# Shaping a Minibinder for a DUF4412 Protein

The target is a bacterial protein containing a DUF4412 domain, and the sequence used may be just one domain of it. The site of interest combines beta strands with loops, offering both charged and nonpolar groups.

Target sequence: MKNALTLAALAATLAFGILAHGAEPKVRVLPSAEDATKKPVLVGRNITGNMIVIFELEPAKGMWMQMGSPPRWVEHPIGKGEVFHVDVRPVDPESNTRISYAEVKFSAVNRNNKKKLSGTLHPMWGRGGLHYCMNSPLAGDGTYEATITVGVPAFARASQDKDLWTKPVTTKFHFKLAGGKLTEVTEPQR

Starting binder: MDEEALREIEYELEKIISRVQLRSLENAKQLNKMIKIFFKINDPKEQAKFLDEIKAFLKSKGVKID

Folding the sequences together gives this model.
Amino acid sequence: MKNALTLAALAATLAFGILAHGAEPKVRVLPSAEDATKKPVLVGRNITGNMIVIFELEPAKGMWMQMGSPPRWVEHPIGKGEVFHVDVRPVDPESNTRISYAEVKFSAVNRNNKKKLSGTLHPMWGRGGLHYCMNSPLAGDGTYEATITVGVPAFARASQDKDLWTKPVTTKFHFKLAGGKLTEVTEPQR
Amino acid sequence: MDEEALREIEYELEKIISRVQLRSLENAKQLNKMIKIFFKINDPKEQAKFLDEIKAFLKSKGVKID
Repeated sequence: MKNALTLAALAATLAFGILAHGAEPKVRVLPSAEDATKKPVLVGRNITGNMIVIFELEPAKGMWMQMGSPPRWVEHPIGKGEVFHVDVRPVDPESNTRISYAEVKFSAVNRNNKKKLSGTLHPMWGRGGLHYCMNSPLAGDGTYEATITVGVPAFARASQDKDLWTKPVTTKFHFKLAGGKLTEVTEPQR
Repeated sequence: MDEEALREIEYELEKIISRVQLRSLENAKQLNKMIKIFFKINDPKEQAKFLDEIKAFLKSKGVKID
């Protein structure tokens, strides 16, 4: 009686967790480690809600930003310990166009040491075009589960496209970090 | 065997297309058509050859591919 009730409650909790946070990412073990401190490394490419969400880790970048009141352009340097650039690109699958005017949030947990990090990703124009990003030290070596949420884009849509991107999307990524190198990533979706 | 070889070729395409942004909607639609064909190829030699065609198309449109 106690064990049956406990099992039923656990199963229901797991089902709710999966539905609320999306499916677990499929792990891809890289044949050789890829160094995210030197070049962009693809963490994953997930498809959800009529949207492709591309996640990369790359070397941290200084940013030329508008700040203050009145707004002025200032250099925002790489912060102490910020080794990585979290790079997220939401994309329209039909046109391969980057999706703008969205609030993009990133969170991750290092499963080995239980440390967590999060942030709102900011739009930036970089070498690969428009993306959403933040610099981060991450949370040390280990296996990460990351969650990216893309809010409803604020741009107007033509009437025939009124059903595109009407709800926020949430998607999850897996990666394993060792000494700035990725040894596991998320299997790209099609 | 063939499945593993196909997966590796497909991963190379995924890395390329993850960084591509084409300026022309017509070119983006053509790329999507080529990608759909690519994933239907079941022979690794033919799939690798078609990857080269996708790379050539992208280069012809000004995209830098190594």

Nothing here is measured in a laboratory: every structure and every effect on binding is a computational prediction. The binder has 66 residues and begins without a reliable placement on the target. Each round mutates the baseline, meaning the best design so far, and all mutations are in the binder.

## The first helix and its neighbours

Problem: Round 1 makes Y11->N, E14->N and K15->Y in the first helix, where no contacts can yet be assigned. What does moving the aromatic ring and removing two charges do?

Solution: The set is predicted to impair binding. The binder remains unplaced, so contacts offer no explanation.

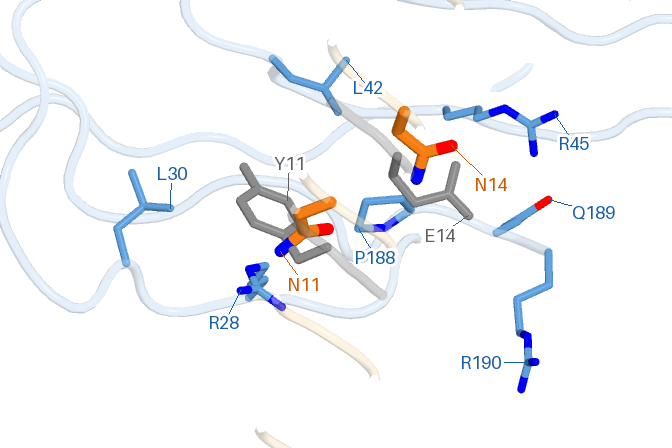
E14->N and Y11->N near target R28, R45 and P188, with old side chains gray, new ones orange and target residues blue. Only one of the repeated predictions is pictured each time, with dashes for its possible hydrogen bonds; only those that persist from model to model count as bonds in the text.

Problem: Round 2 makes E8->D and I17->M in the first helix and L31->I and F39->L in the second, none with known partners. How do these conservative swaps fare?

Solution: They are predicted to be tolerated, ranking about level with the baseline, and are not kept. Each preserves charge or hydrophobic character, which may be why little changes.

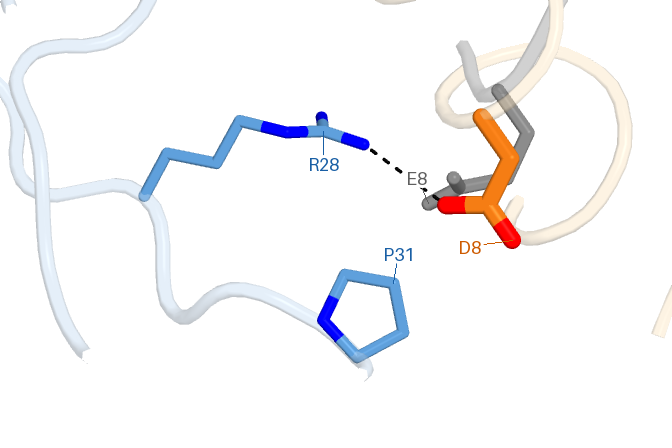
E8->D with target R28 and P31.

Problem: Round 3 combines R7->Q and S18->Y in the first helix with Q21->Y in the following loop, again without established contacts. What comes of adding two large rings?

Solution: This variant scores below the baseline. Tyrosine offers a broad packing surface, but no dependable interface emerges.

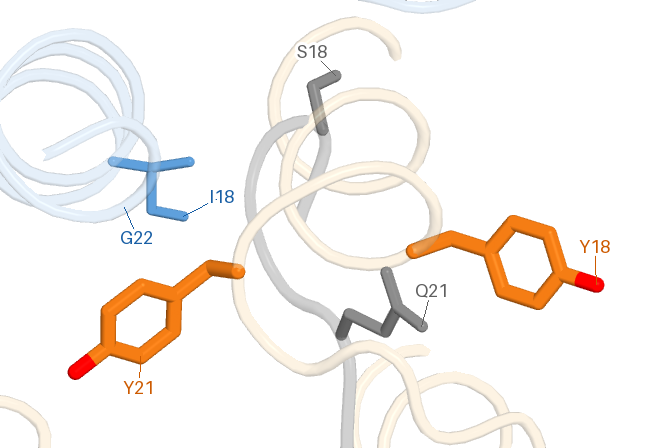
S18->Y and Q21->Y near target I18 and G22, with the old binder overlaid on the new pose.

Problem: Round 4 brings E14->R and R19->H to the first helix and L25->M to the second. None has an assigned partner. How does shifting the positive charge play out?

Solution: The combination is predicted to be damaging. The pose stays uncertain, and so does the cause.

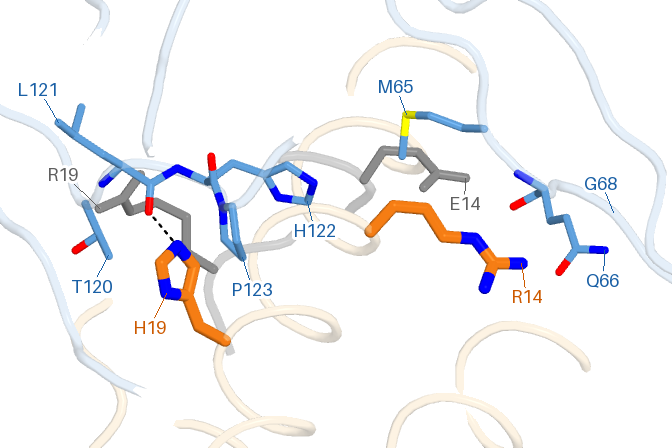
R19->H and E14->R near target M65, Q66 and H122, with the old binder overlaid on the new pose.

Problem: Round 5 makes E8->K, E14->Y and S18->K in the still unplaced first helix, plus V20->I in the loop. How does a more positive helix compare?

Solution: It scores below the baseline, with no trustworthy contacts to show why.

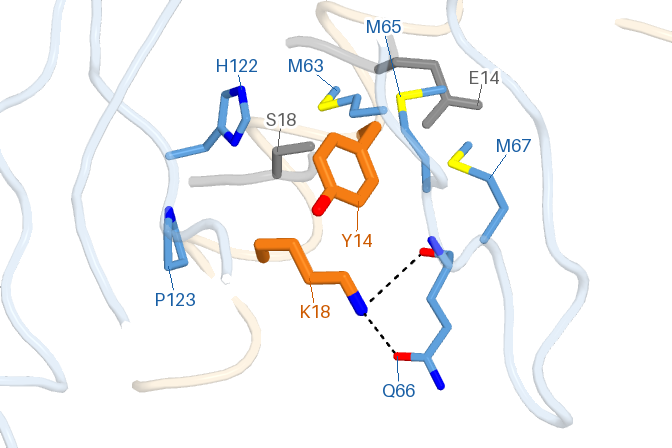
E14->Y and S18->K near target M63, M65 and H122, with the old binder overlaid on the new pose.

Problem: Round 6 takes Y11->L, S18->T and R19->H in the first helix and A28->G in the second, all lacking defined contacts. What follows from these mostly smaller side chains?

Solution: Predicted binding is impaired. The binder is still unsettled, and no single mutation can be blamed.

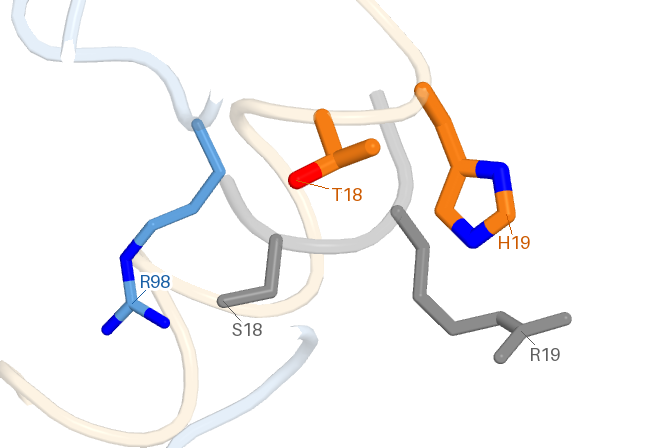
S18->T and R19->H near target R98, with the old binder overlaid on the new pose.

Problem: Round 7 joins E14->D and S18->T in the first helix to F39->L in the second, with no partners known. What is the effect of these modest changes in shape?

Solution: They are predicted to be damaging. Aspartate and threonine suit helices less well than many residues, but without a firm pose any reason is a guess.

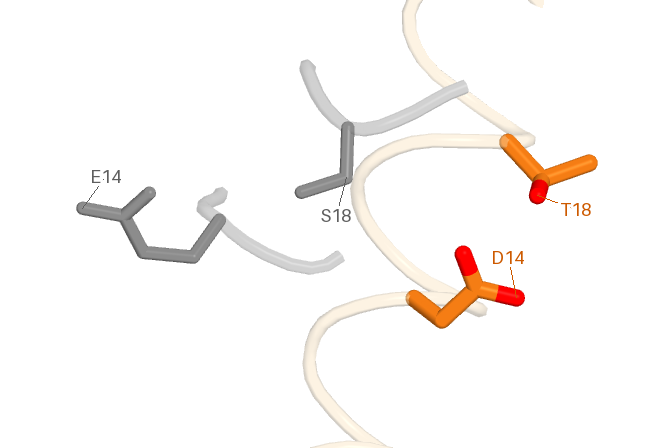
E14->D and S18->T, with the old binder overlaid on the new pose and no target residue near enough to draw.

## The loop and the second helix

Problem: Round 8 makes Q21->N in the loop, with L25->P and A28->G early in the second helix. The old residues have no assignable contacts. What happens when proline and glycine enter this stretch?

Solution: The mutations are predicted to improve binding and form the new baseline, now with a confident pose. Binder N21 rests against target R98, P25 lies on target T97, and G28 grazes target S95 and N96.

Proline restricts the backbone and often suits the start of a helix, while glycine allows close approach, so together they may fit this stretch to the target loop. None is tested alone, and A28->G also belongs to the lower-ranked round 6.

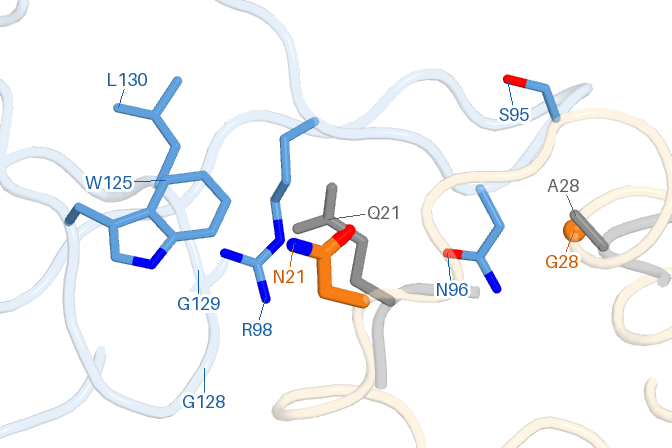
Q21->N and A28->G with target S95, N96 and R98.

Problem: Round 9 makes I17->L, R23->S, S24->I and G28->A. Binder I17 packs against target R45, and loop residue R23 against target W125. Binder S24 brushes target S95 and T97, and G28 brushes target S95 and N96. How does the interface respond?

Solution: The variant scores far below the baseline, and the confident pose disappears. Serine cannot cover a tryptophan ring as arginine can, and added bulk at binder positions 24 and 28 may crowd the target loop.

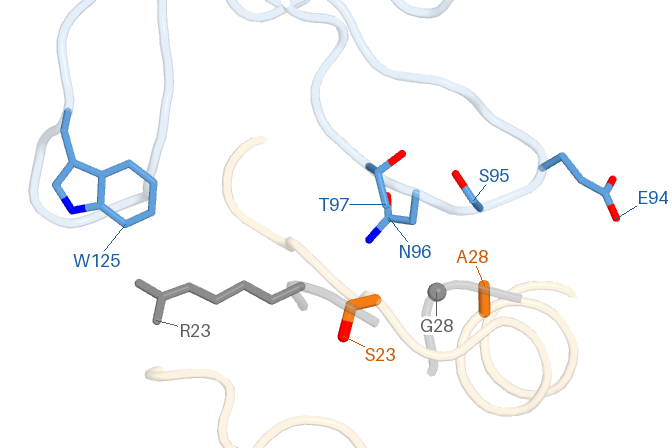
G28->A and R23->S with target S95, N96 and W125.

## Contacts along both helices

Problem: Round 10 makes E8->M, I17->G, S18->G and N32->S. Binder E8 forms a salt bridge with target R28, and I17 leans on target R45. Binder S18 packs against target L42 and I54, its backbone hydrogen-bonding to target R89, while N32 hydrogen-bonds to the backbone of target P93 and E94. What do these substitutions do?

Solution: They are predicted to be severely damaging, leaving no reliable placement. Methionine cannot pair with a charge, adjacent glycines remove packing and may loosen the helix, and serine may be too short to reach the target backbone. Any of these could contribute.

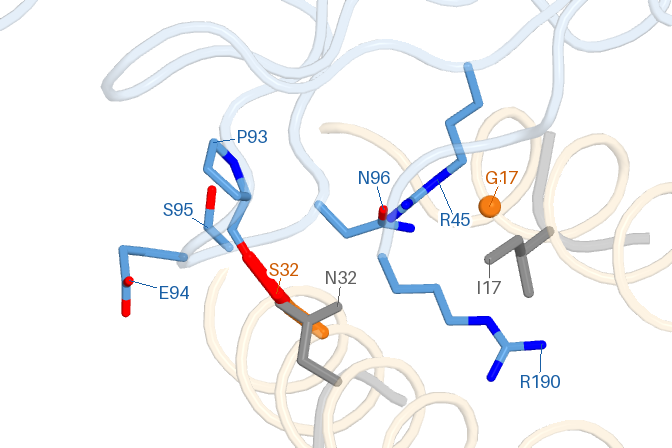
N32->S and I17->G with target R45, P93 and E94.

Problem: Round 11 makes R7->K, E8->Q, Y11->L and N32->L. Binder R7 pairs with target E187 but sits near the like-charged target R28, which binder E8 bridges. Binder Y11 lies against target R28, L30 and P188, and N32 bonds to the backbone of target P93 and E94. How does a less polar face fare?

Solution: Predicted binding is greatly impaired, and the pose becomes uncertain. Glutamine lacks the charge for a salt bridge, while leucine supplies neither a flat ring nor side-chain hydrogen bonds. These losses plausibly add up.

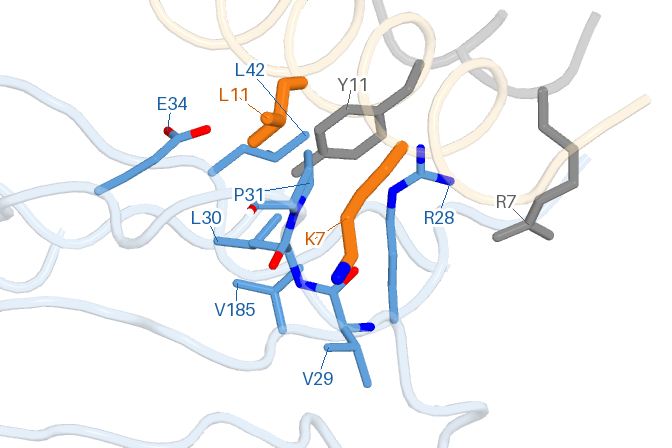
Y11->L and R7->K near target R28, L30 and L42, with the variant overlaid on the earlier pose.

Problem: Round 12 makes E14->K, K29->R and F39->W. Binder E14 forms salt bridges with target R45 and R190 and packs against target P188. Binder K29 rests on target E94, and F39 on target R190. Where does a charge reversal with two larger side chains lead?

Solution: The set is predicted to be advantageous and becomes the baseline. Binder K14 bridges to target E187 and hydrogen-bonds to the backbone of target P188, still packing against it. Binder R29 forms a salt bridge with target E94, and W39 keeps the contact with target R190.

Elsewhere, binder R19 trades packing on target P40 for a hydrogen bond to its backbone, R7 releases target E187, and Y11 leaves target L30. The new pairings and broader ring may outweigh the losses. Positive charge at position 14 is no guarantee, however, since round 4 includes arginine there in an unplaced binder.

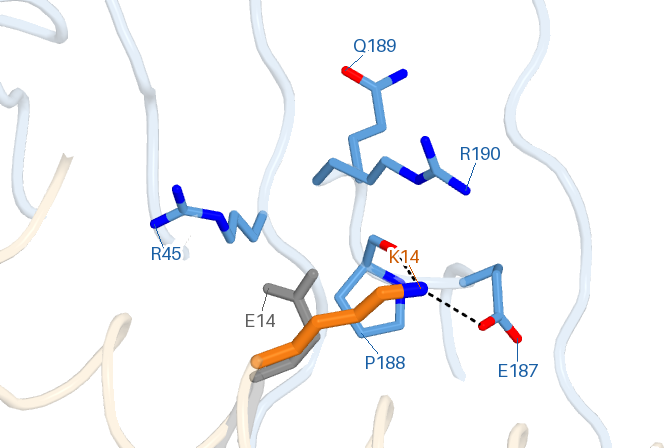
E14->K with target R45, E187, P188 and R190.

## The margins of the interface

Problem: Round 13 makes N27->D in the second helix, K49->A and F50->K in the third, and V63->A in the tail. None touches the target steadily. What is their effect?

Solution: The variant scores above the baseline and replaces it. The new residues make no steady contact either, and binder K64 now approaches target R127, a like charge. Contacts do not explain the gain, which might arise within the binder's own fold.

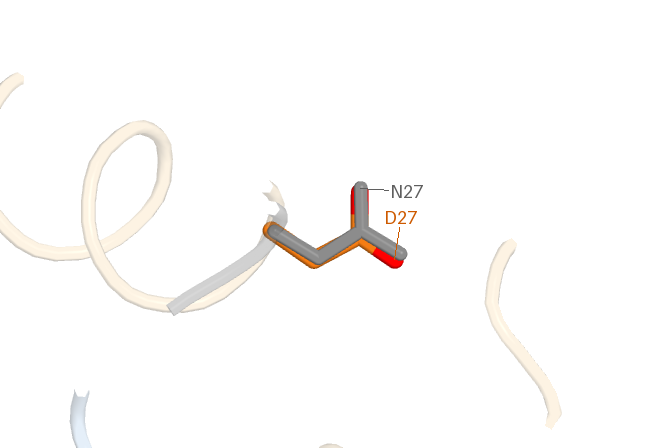
N27->D, with no target residue near enough to draw.

Problem: Round 14 makes R7->Y, V20->L, L22->F and R29->V. Binder R7 grazes target R28, the backbone of V20 hydrogen-bonds to target R98, L22 skims target N96 and T97, and R29 packs and pairs with target E94. How do more hydrophobic side chains compare?

Solution: They are predicted to impair binding sharply, despite fresh contacts. Binder Y7 packs against and hydrogen-bonds to target R28 and E187, L20 keeps the backbone bond, F22 meets target N96, and V29 rests on target S95. Binder G28 also gains a backbone hydrogen bond to target N96.

However, the salt bridges from binder positions 29 and 14 to target E94 and E187 vanish, and binder R19, though packing on target P40, nears the positive target R89. The likely lesson is that extra packing does not make up for poorer charge matching here.

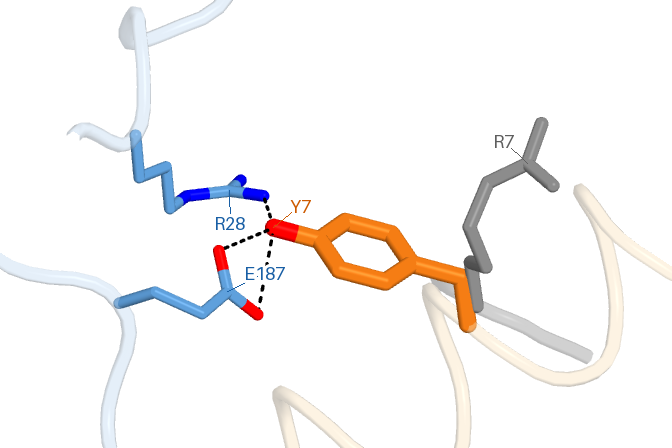
R7->Y with target R28 and E187.

Problem: Round 15 makes R7->K and E10->G in the first helix, I35->T in the second and A48->K in the third. Binder R7 only brushes target R28, and the others have no steady partner. How does this set fare?

Solution: It is predicted to improve binding and is kept. Binder K7 still just brushes target R28, and the others remain without steady contacts. Binder K64 no longer sits near target R127, which may ease repulsion, although the cause is unclear. R7->K also appears in round 11, a reminder that a mutation's companions matter.

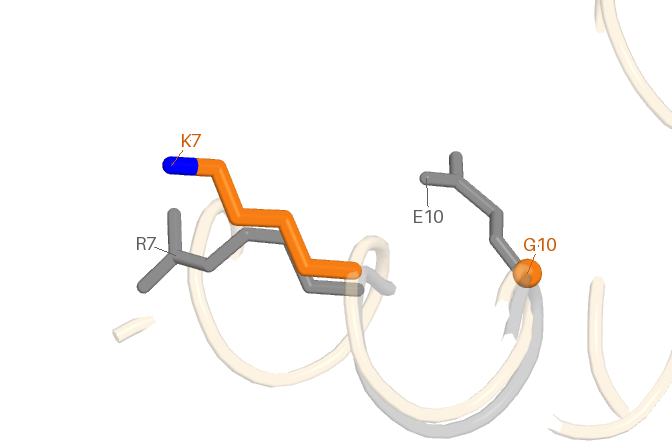
R7->K and E10->G, with no target residue near enough to draw.

## The whole interface

The best design carries the mutations of rounds 8, 12, 13 and 15. It scores far above the start and has a confidently predicted interface.

Final binder: MDEEALKEIGYELKKIISRVNLRSPEDGRQLNKMTKIFWKINDPKEQKAKLDEIKAFLKSKGAKID

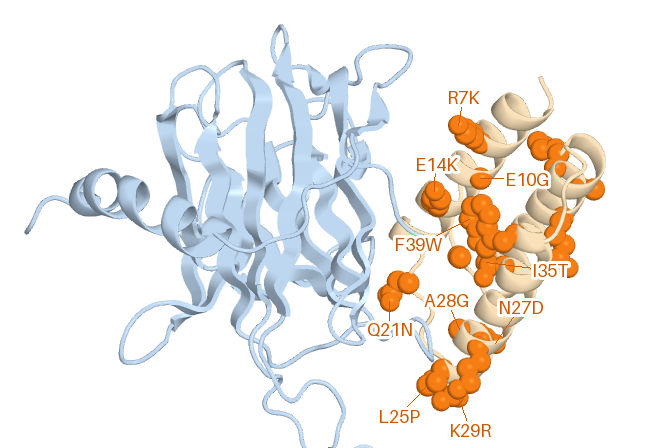
The final complex, with the target pale blue, the binder pale orange and side chains that differ from the start as orange spheres.

Along the binder's first helix, the predictions favor matched charges: an acid at position 8 for target R28, lysine at 14 for target E187, and arginine at 19, which in the final model pairs with target E56 and bonds to the backbone of target P40. Packing comes from aromatic Y11 on target R28 and P188, hydrophobic I17 on target R45, and small S18 on target L42 and I54.

Against the target loop from P93 to R98, they favor compact binder residues N21, P25 and G28, a positive R29 for target E94, and an amide at 32 that hydrogen-bonds to target N96 and the nearby backbone. A broad ring at binder position 39 covers target R190.

Because mutations arrive in groups, these preferences remain inferences. The predictions argue against breaking the salt bridges, stripping side chains from the first helix's contact face, and crowding the target loop with hydrophobic bulk in place of its polar partners.